# Editing a nanobody against a Corynebacterium WhiB family regulator

This site poses a problem of mixed chemistry. Hydrophobic side chains, which favor burial, lie among charged groups and backbone atoms that need polar partners once water is displaced. The target is a WhiB family transcriptional regulator from Corynebacterium, possibly a single domain of it, and the binder is a 122-residue nanobody.

Target sequence: MSAVMLTEVWQDRAKCLGRPVNDYDLAIGGWKDKRGRAAQLCQGCPVIAECAQDVLEMGVFGLVRAGIWFEGRAPIKQSKHPKTIRLRQLAEGADRG

Starting nanobody: QVQLQESGGGLVQAGGSLRLSCAAAGRTSSIYKVGWFRQAPGKEREFVGTMYWSDGSTLYADSVKGRFIISRDNAKNTVYLQMNSLKPEDTAVYYCAALVVSRPYIFFTIYWGQGTQVTVSS

A model of the two together, with the target as the first chain:
């Protein structure tokens, strides 16, 4: 049996793979607890560290990434913003579970 | 695959108006949303507002709500930022950005314009 082989990238193991983008845009839908919702969306994702590193490199624009809601922020740079600090922690520490 | 070009910046007195344009070219059918951002000297780039490509709905930062209006001309693939009642605090380089989401999600790309300077004199 042959399977369609895809390039192995961390995104292929993501919990959110194939889900509608609207589920991860918390500016829509009127959520009162966006922090809790963002955490729930990514709970149990096996590639949180890879996702966090991707955001640090490529930035984010109004989406949940790595369990964090990034309301309309410009791409992440060398910032002391608490969300950027959390991203670095996630990128470094996810191997410990 | 998407190219963005801002235009329309300039010098304006406080209380005045300007309209910025963001012309989109390339694979524009894949755009999920377009955002406007601004960056004042020494500050981080901040969100101004966004327009969703599918239905044209808009959201704004509190600091500009009621003064700025985002609209789109679908025939020209151009998004506008109408800035009214301008204040010196609105002085910044303004950028448009397009978020393109490939299928399947989690894959996306952000395309940025080069920026256009808006200076509001008091």

All structures and binding outcomes here come from computation, not measurement. Numbering runs sequentially along each chain and follows no antibody scheme.

At the start, the binder's Phe37, Ala97, Leu99 and Ile110 gather around target Phe61, while its Tyr32, Lys33 and Tyr52 meet target Asp25. The binder's CDR3 loop extends toward target Gln11, Cys16 and Arg65, and its framework Glu44 pairs with target Arg73. Each step edits the current lead, initially this design, and edits carry forward only where stated.

## Step 1: V34Y, A97L, Y105K, I106Y

The complex with this variant is predicted to hold less tightly than with the current lead. In CDR3, Ile106 rests against target Gln11 and Cys16, whereas tyrosine only grazes Cys16, and Lys105 merely brushes target Leu17. Near target Phe61, Leu97 keeps alanine's contact and CDR1 Tyr34 stays peripheral. The lost packing at 106 may contribute.

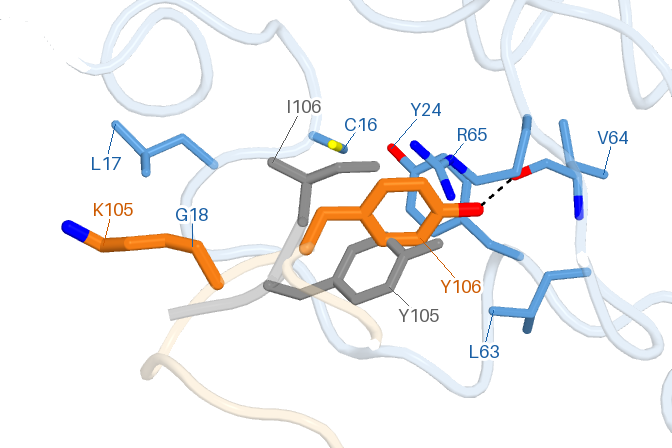
I106Y and Y105K near target Cys16, Leu17 and Arg65, with old side chains gray, new ones orange and target residues blue. In every panel, a dashed line is a polar contact in that particular model; the text follows the consensus of the predictions, so the two can differ.

## Step 2: K33F, I106G

With K33F and I106G, predicted binding is sharply diminished, and the binder cannot be placed reliably. CDR1 Lys33 normally forms a salt bridge with target Asp25, lies against Phe61 and hydrogen bonds to the Gly62 backbone. A phenyl ring can supply neither polar interaction, and glycine removes the side chain at 106. Either loss could matter.

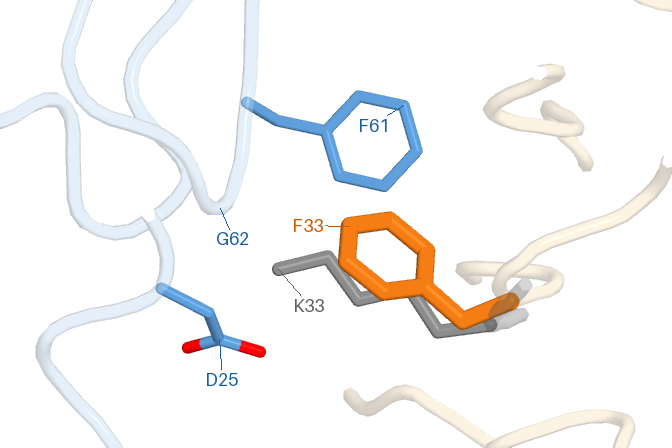
K33F beside target Asp25, Phe61 and Gly62.

## Step 3: Y32F, L99W

Computed binding strength for this variant seems far lower than for the current lead, with no dependable bound structure. CDR1 Tyr32 hydrogen bonds to target Asn22 and Asp25, and phenylalanine lacks its hydroxyl. CDR3 Leu99 fits against target Phe61 and Leu63, where tryptophan may be too large.

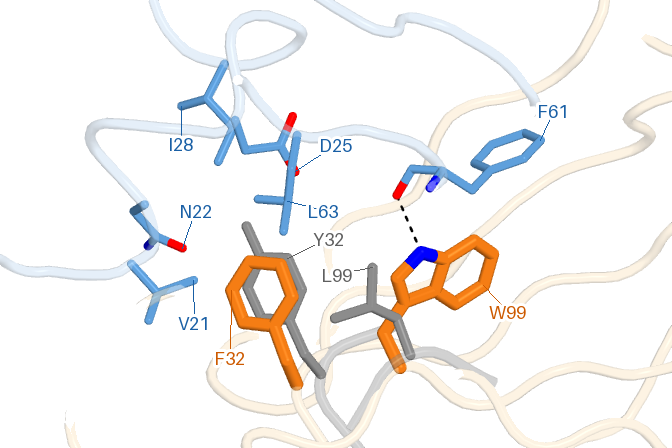
Y32F and L99W with target Asn22, Asp25, Phe61 and Leu63.

## Step 4: Y105I, I106V

The target is predicted to associate less readily with this variant than with the current lead. Yet Ile105 settles against target Cys16, Tyr24 and Arg65, where tyrosine only skimmed the Cys16 loop. Val106 adds target Trp10 and Ala14, and binder Arg103 gains a salt bridge to target Asp12. These contacts do not explain the decline.

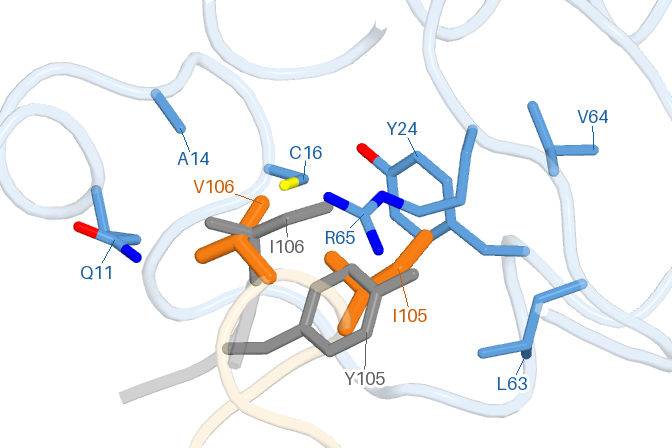
Y105I and I106V near target Gln11, Cys16, Tyr24 and Arg65, with the old binder laid onto the new pose.

## Step 5: Y52N, V101L, I106V, F107R

If we introduce these edits, we expect looser binding. In CDR2, Asn52 keeps the hydrogen bond to target Asp25 but loses the ring's packing against Asp25 and Ile28. Leu101 still meets target Val21, Arg107 still meets target Gln11, and Val106 adds target Leu17 and a backbone hydrogen bond to Arg65. Binder Phe37 leaves target Gly72. No single cause stands out.

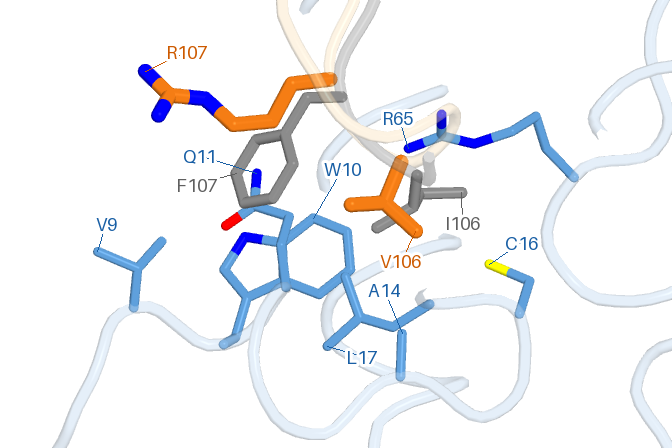
I106V and F107R among target Gln11, Cys16, Leu17 and Arg65.

## Step 6: Y52F, A97Y, L99N, I106V

The model suggests that these edits leave affinity far lower than before, and it finds no convincing placement. Tyr97 puts a large ring where alanine touches target Phe61, while Asn99 brings a polar amide to the same hydrophobic patch, so crowding and mismatch are both plausible. Position 52 also loses its hydroxyl, and 106 shortens.

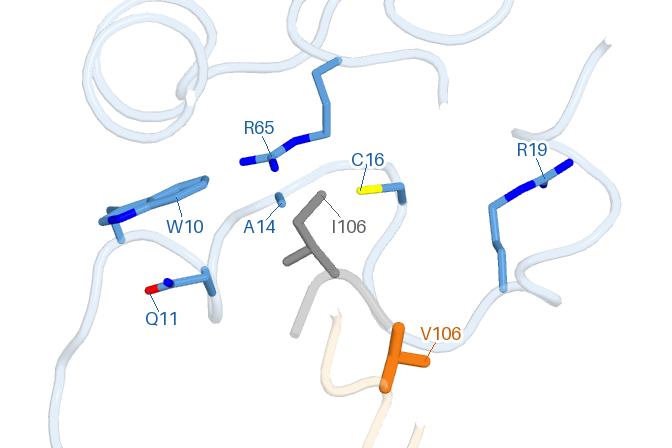
I106V near target Trp10, Gln11 and Cys16, with the variant laid onto the earlier design's pose.

## Step 7: L99F, P104Y

The modelled complex with this variant is much weaker than with the current lead, and the binder sits differently. Phe99 keeps target Phe61 but loses Leu63, and binder Lys33 lets go of target Phe61 and the Gly62 backbone. Tyr104, like proline, only skims target Leu17 and Gly18. A ring at 99 may displace its neighbors, though removing proline could also reshape CDR3.

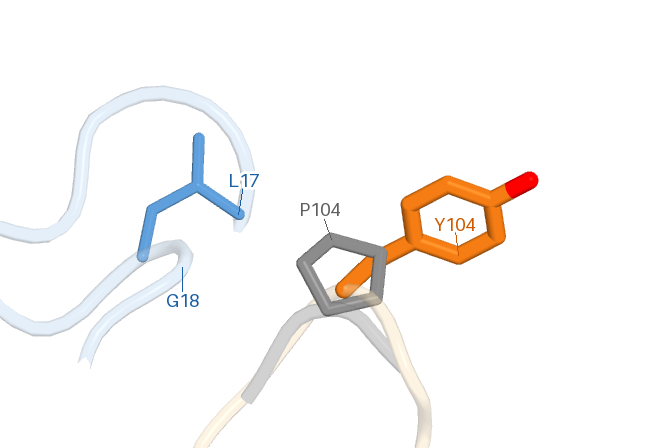
P104Y beside target Leu17 and Gly18.

## Step 8: V34W, Y52H, Y105F, F107L

With these edits, computed binding is greatly diminished. His52 trades target Asp25 for a hydrogen bond to Asn22, while keeping Ile28. Phe105 spreads over target Cys16, Val21, Tyr24 and Arg65, and binder Phe108 loses target Leu63. Leu107 retains target Gln11, and Trp34 hardly reaches target Phe61. The contacts leave so large a drop unexplained.

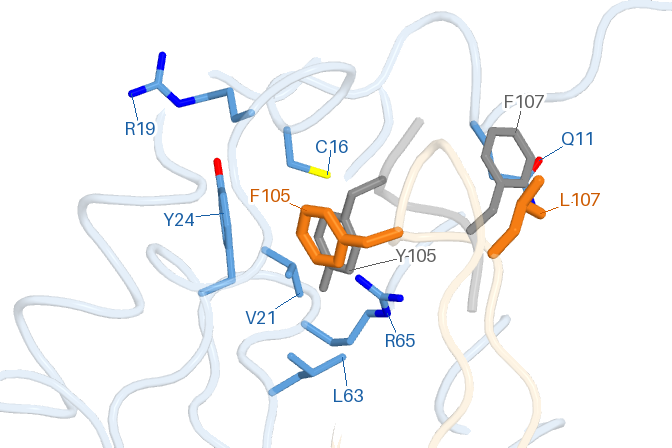
Y105F and F107L with target Gln11, Cys16, Val21 and Tyr24.

## Step 9: Y52R, S102E

Predicted binding strength for this variant seems about level with the current lead, which stays in place. Arg52 keeps contact with target Ile28 but, despite its charge, makes no salt bridge to Asp25 and loses tyrosine's hydrogen bond there. Neither serine nor glutamate at 102 steadily touches the target. The bond from 52 appears dispensable here, perhaps offset by new contacts from binder Thr50 and Leu59 to target Phe61 and Glu71, respectively.

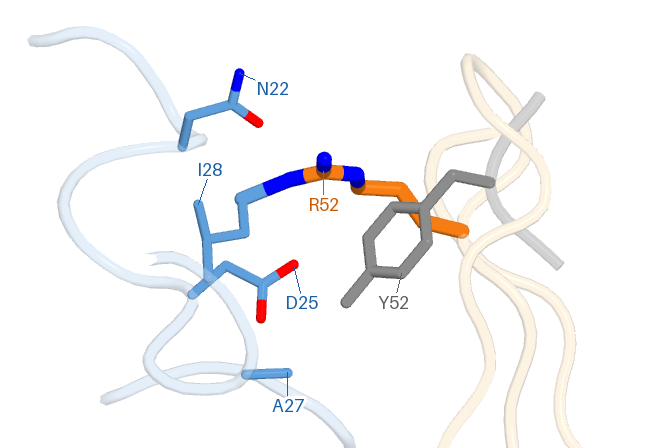
Y52R near target Asp25, Ala27 and Ile28.

## Step 10: K33A, V101P, S102L, I106V

The target is expected to associate far less readily with this variant, and no trustworthy complex emerges. Alanine removes the charge that Lys33 offers target Asp25. Proline constrains the backbone where Val101 meets target Val21, alongside the changes at 102 and 106 in the same loop. A lost salt bridge and a distorted CDR3 are both possible causes.

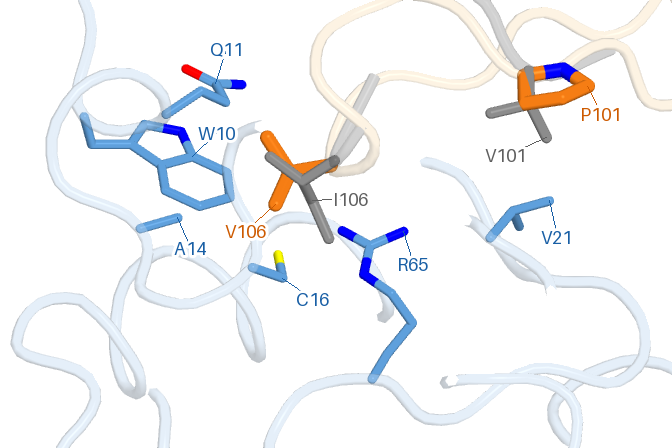
I106V and V101P with target Gln11, Cys16 and Val21.

## Step 11: G35A, Y52N, L59F, F107W

If we introduce these edits, the prediction is much looser binding. CDR1 Ala35 presses on target Phe61, which glycine only grazed, while binder Phe37 and Ile110 lose target Gly72 and Val60, respectively. Asn52 keeps only its hydrogen bond to target Asp25, CDR2 Phe59 exchanges target Ala27 for Glu71, and Trp107 adds target Val9. Even an extra methyl group beside Phe61 might disturb the fit.

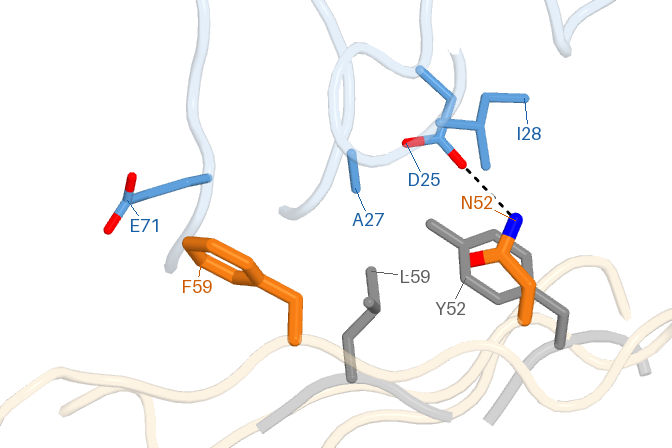
Y52N and L59F near target Asp25, Ala27, Ile28 and Glu71.

## Step 12: L59Y, V101L, I106V, F108Y

The model suggests that these edits leave affinity higher than before, and all four carry forward into the current lead. CDR3 Tyr108 keeps phenylalanine's contacts with target Leu63 and Arg65, adds Val60, and hydrogen bonds to Arg65 and the Gly59 backbone. Binder Tyr59 and Leu101 retain target Ala27 and Val21, respectively, and Val106 adds target Trp10.

The new hydroxyl is an attractive explanation, since it supplies a polar partner while preserving the ring. V101L and I106V also appear in variants predicted to be weaker, but nothing isolates F108Y.

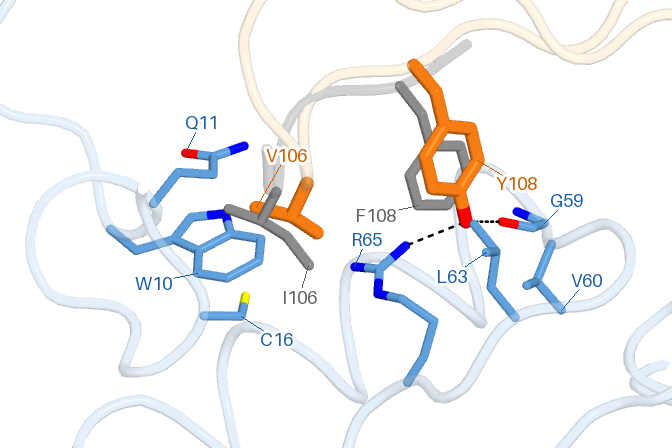
F108Y and I106V with target Trp10, Gly59, Val60, Leu63 and Arg65.

## Step 13: V34M, L99N

The complex with this variant is predicted to hold far less tightly than with the current lead. Asn99 still touches target Phe61 and hydrogen bonds to its backbone, but abandons Leu63. Binder Leu101 loses target Val21, and binder Tyr108 loses its bond to target Gly59. Met34 remains marginal. The new hydrogen bond seems a poor substitute for leucine's hydrophobic fit.

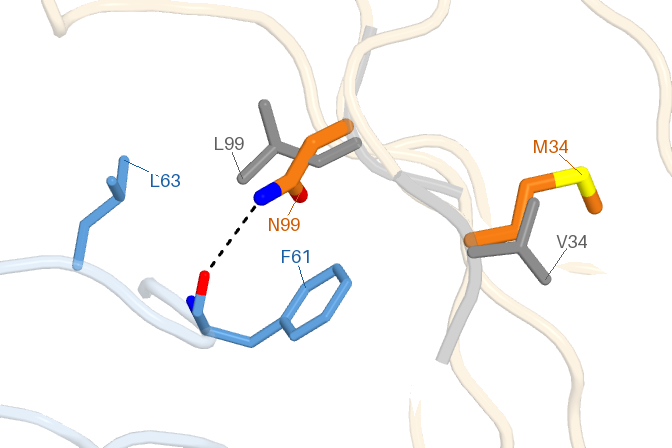
L99N and V34M near target Phe61 and Leu63.

## Step 14: K33M, Y59M, L101W, F107N

With these edits, predicted binding is heavily diminished, and the binder's position is uncertain. Methionine approximates the length of Lys33 but lacks the ammonium group that suits target Asp25 and the backbone of Phe61 and Gly62. Trp101 adds bulk near target Val21, and positions 59 and 107 lose their rings, so the charge is only one candidate.

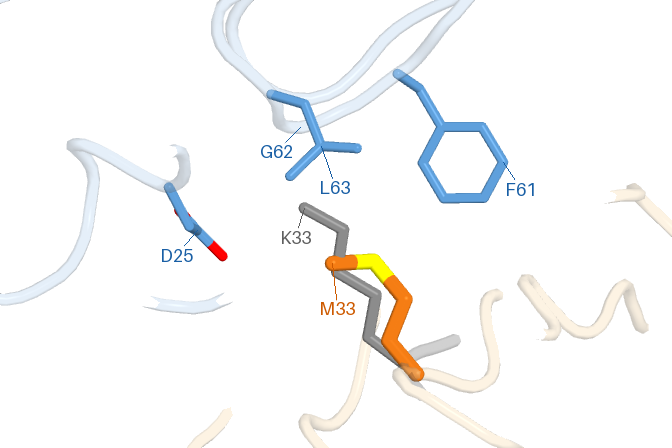
K33M with target Asp25, Phe61 and Gly62.

## Step 15: K33R, Y105F

Modelled binding strength for this variant seems lower than for the current lead. Arg33 preserves the salt bridge to target Asp25 but loses the backbone hydrogen bonds to Phe61 and Gly62. In the current lead, Tyr105 lies against target Cys16, Val21, Tyr24 and Leu63 and bonds to the Val64 backbone. Phenylalanine gives up Leu63 and that bond, gaining Pro20 and Arg65. Charge alone may not be enough at 33.

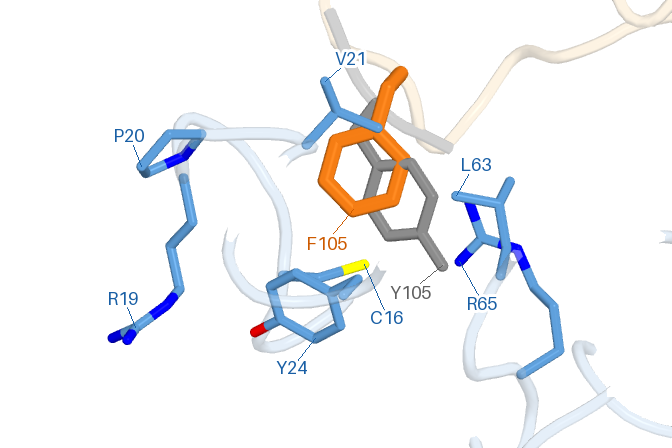
Y105F among target Cys16, Pro20, Val21, Tyr24 and Arg65.

## Step 16: Y32H, R103Q, V106A, Y108R

The target is predicted to associate much less readily with this variant, whose bound arrangement is unresolved. Arg108 replaces a well-connected ring with a positive charge near target Arg65, which could repel it. His32 may fall short of target Asn22 and Asp25, Ala106 offers less hydrophobic surface, and Gln103 removes a charge near target Asp12.

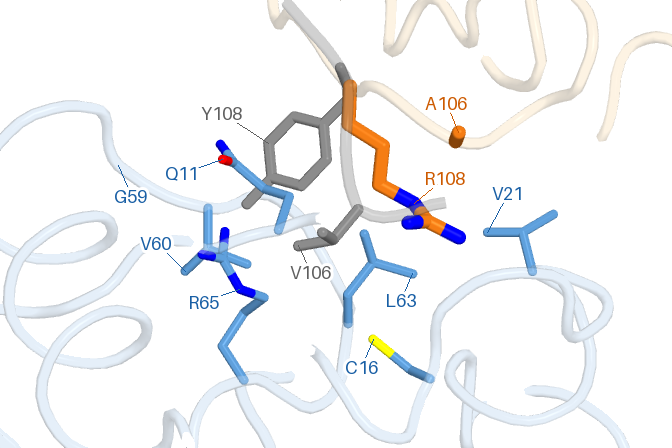
Y108R and V106A near target Cys16, Gly59, Leu63 and Arg65, with the variant laid onto the earlier design's pose.

## Step 17: Y32D, I110P

If we introduce Y32D and I110P, we expect far looser binding, and the model settles on no reliable complex. Asp32 swaps a ring that covers target Val21 for a negative charge near target Asp25. Proline replaces the CDR3 isoleucine that rests on target Val60 and Phe61. Charge repulsion and backbone strain could each contribute.

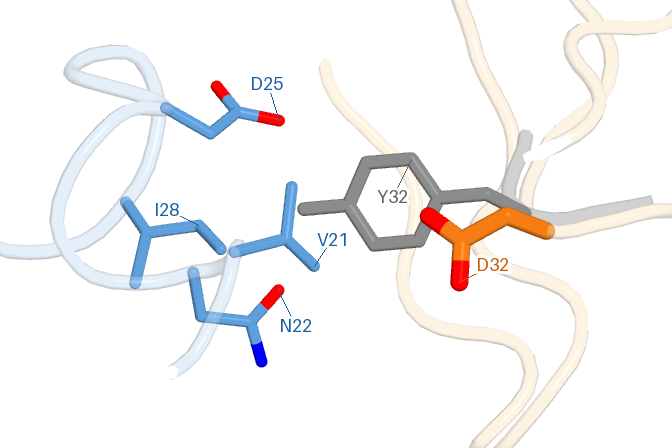
Y32D beside target Val21, Asn22 and Asp25.

## Step 18: Y52H, L101A, Y105R, F107L

The model suggests that these edits leave affinity much lower than before, with the binder repositioned. Ala101 no longer reaches target Val21, and Arg105 leaves the surface around target Tyr24 for Gln11, Leu17 and a salt bridge with Asp12. His52 retains target Asp25 and Ile28, and Leu107 adds target Trp10. Binder Tyr108 loses its bond to target Gly59. The new salt bridge apparently cannot offset this rearrangement.

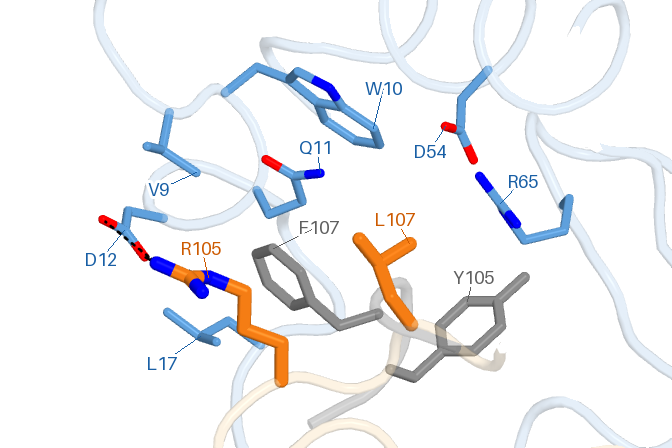
Y105R and F107L near target Trp10, Gln11, Asp12 and Leu17, with the old binder laid onto the new pose.

## Step 19: Y59V, Y105S

The complex with this variant is predicted to hold more tightly than with the current lead, and both edits carry forward. Ser105 gives up tyrosine's broad contact, but stays against target Cys16 and hydrogen bonds to its backbone. Binder Val59 only grazes target Ala27, and binder Glu44 regains its salt bridge to target Arg73.

A small residue at 105 may let CDR3 settle differently. Binder Arg103 now pairs with target Asp12, Pro104 bonds to the target Gly18 backbone, Val106 meets target Tyr24 and Arg65, and Phe107 covers target Trp10, Gln11, Cys16 and Leu17. The effects of the two edits cannot be separated.

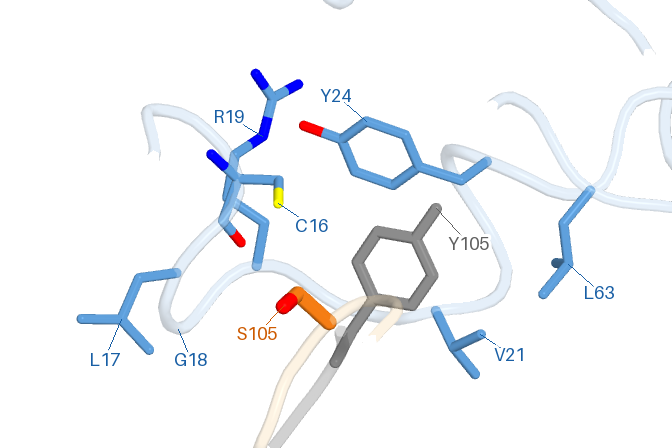
Y105S near target Cys16, Leu17, Gly18 and Tyr24.

## The design with L59V, V101L, Y105S, I106V and F108Y

The step 19 variant is the best overall, with a confidently modelled interface and stronger predicted binding than the start.

Final nanobody: QVQLQESGGGLVQAGGSLRLSCAAAGRTSSIYKVGWFRQAPGKEREFVGTMYWSDGSTVYADSVKGRFIISRDNAKNTVYLQMNSLKPEDTAVYYCAALVLSRPSVFYTIYWGQGTQVTVSS

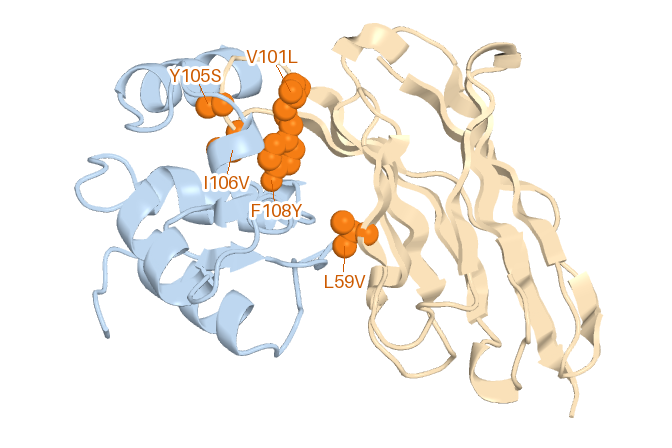
The whole final complex, with the target pale blue, the binder pale orange and side chains that differ from the start as orange spheres.

## What this target wants from a binder

The predictions favor a close hydrophobic fit around target Phe61 and Leu63, supplied by binder Phe37, Leu99 and Ile110. At target Asp25 they favor binder Tyr32 and Lys33, which combine packing with well-placed hydrogen bonds. Position 52 seems more tolerant, accepting arginine in one variant.

Along CDR3, they favor an aliphatic residue at 101 against target Val21, serine at 105 by the target Cys16 backbone, valine at 106 and phenylalanine at 107. Tyrosine at 108 suits the mixed surface of target Gly59, Leu63 and Arg65. Binder Arg103 and Glu44 complement target Asp12 and Arg73, respectively.

The predictions disfavor variants that replace Tyr32 or Lys33, put a ring or amide at 99, enlarge 34, 35 or 97, introduce proline at 101 or 110, or place a like charge near target Asp25 or Arg65. Every step combines edits, so these preferences are inferences, and added contacts alone do not assure better predicted binding.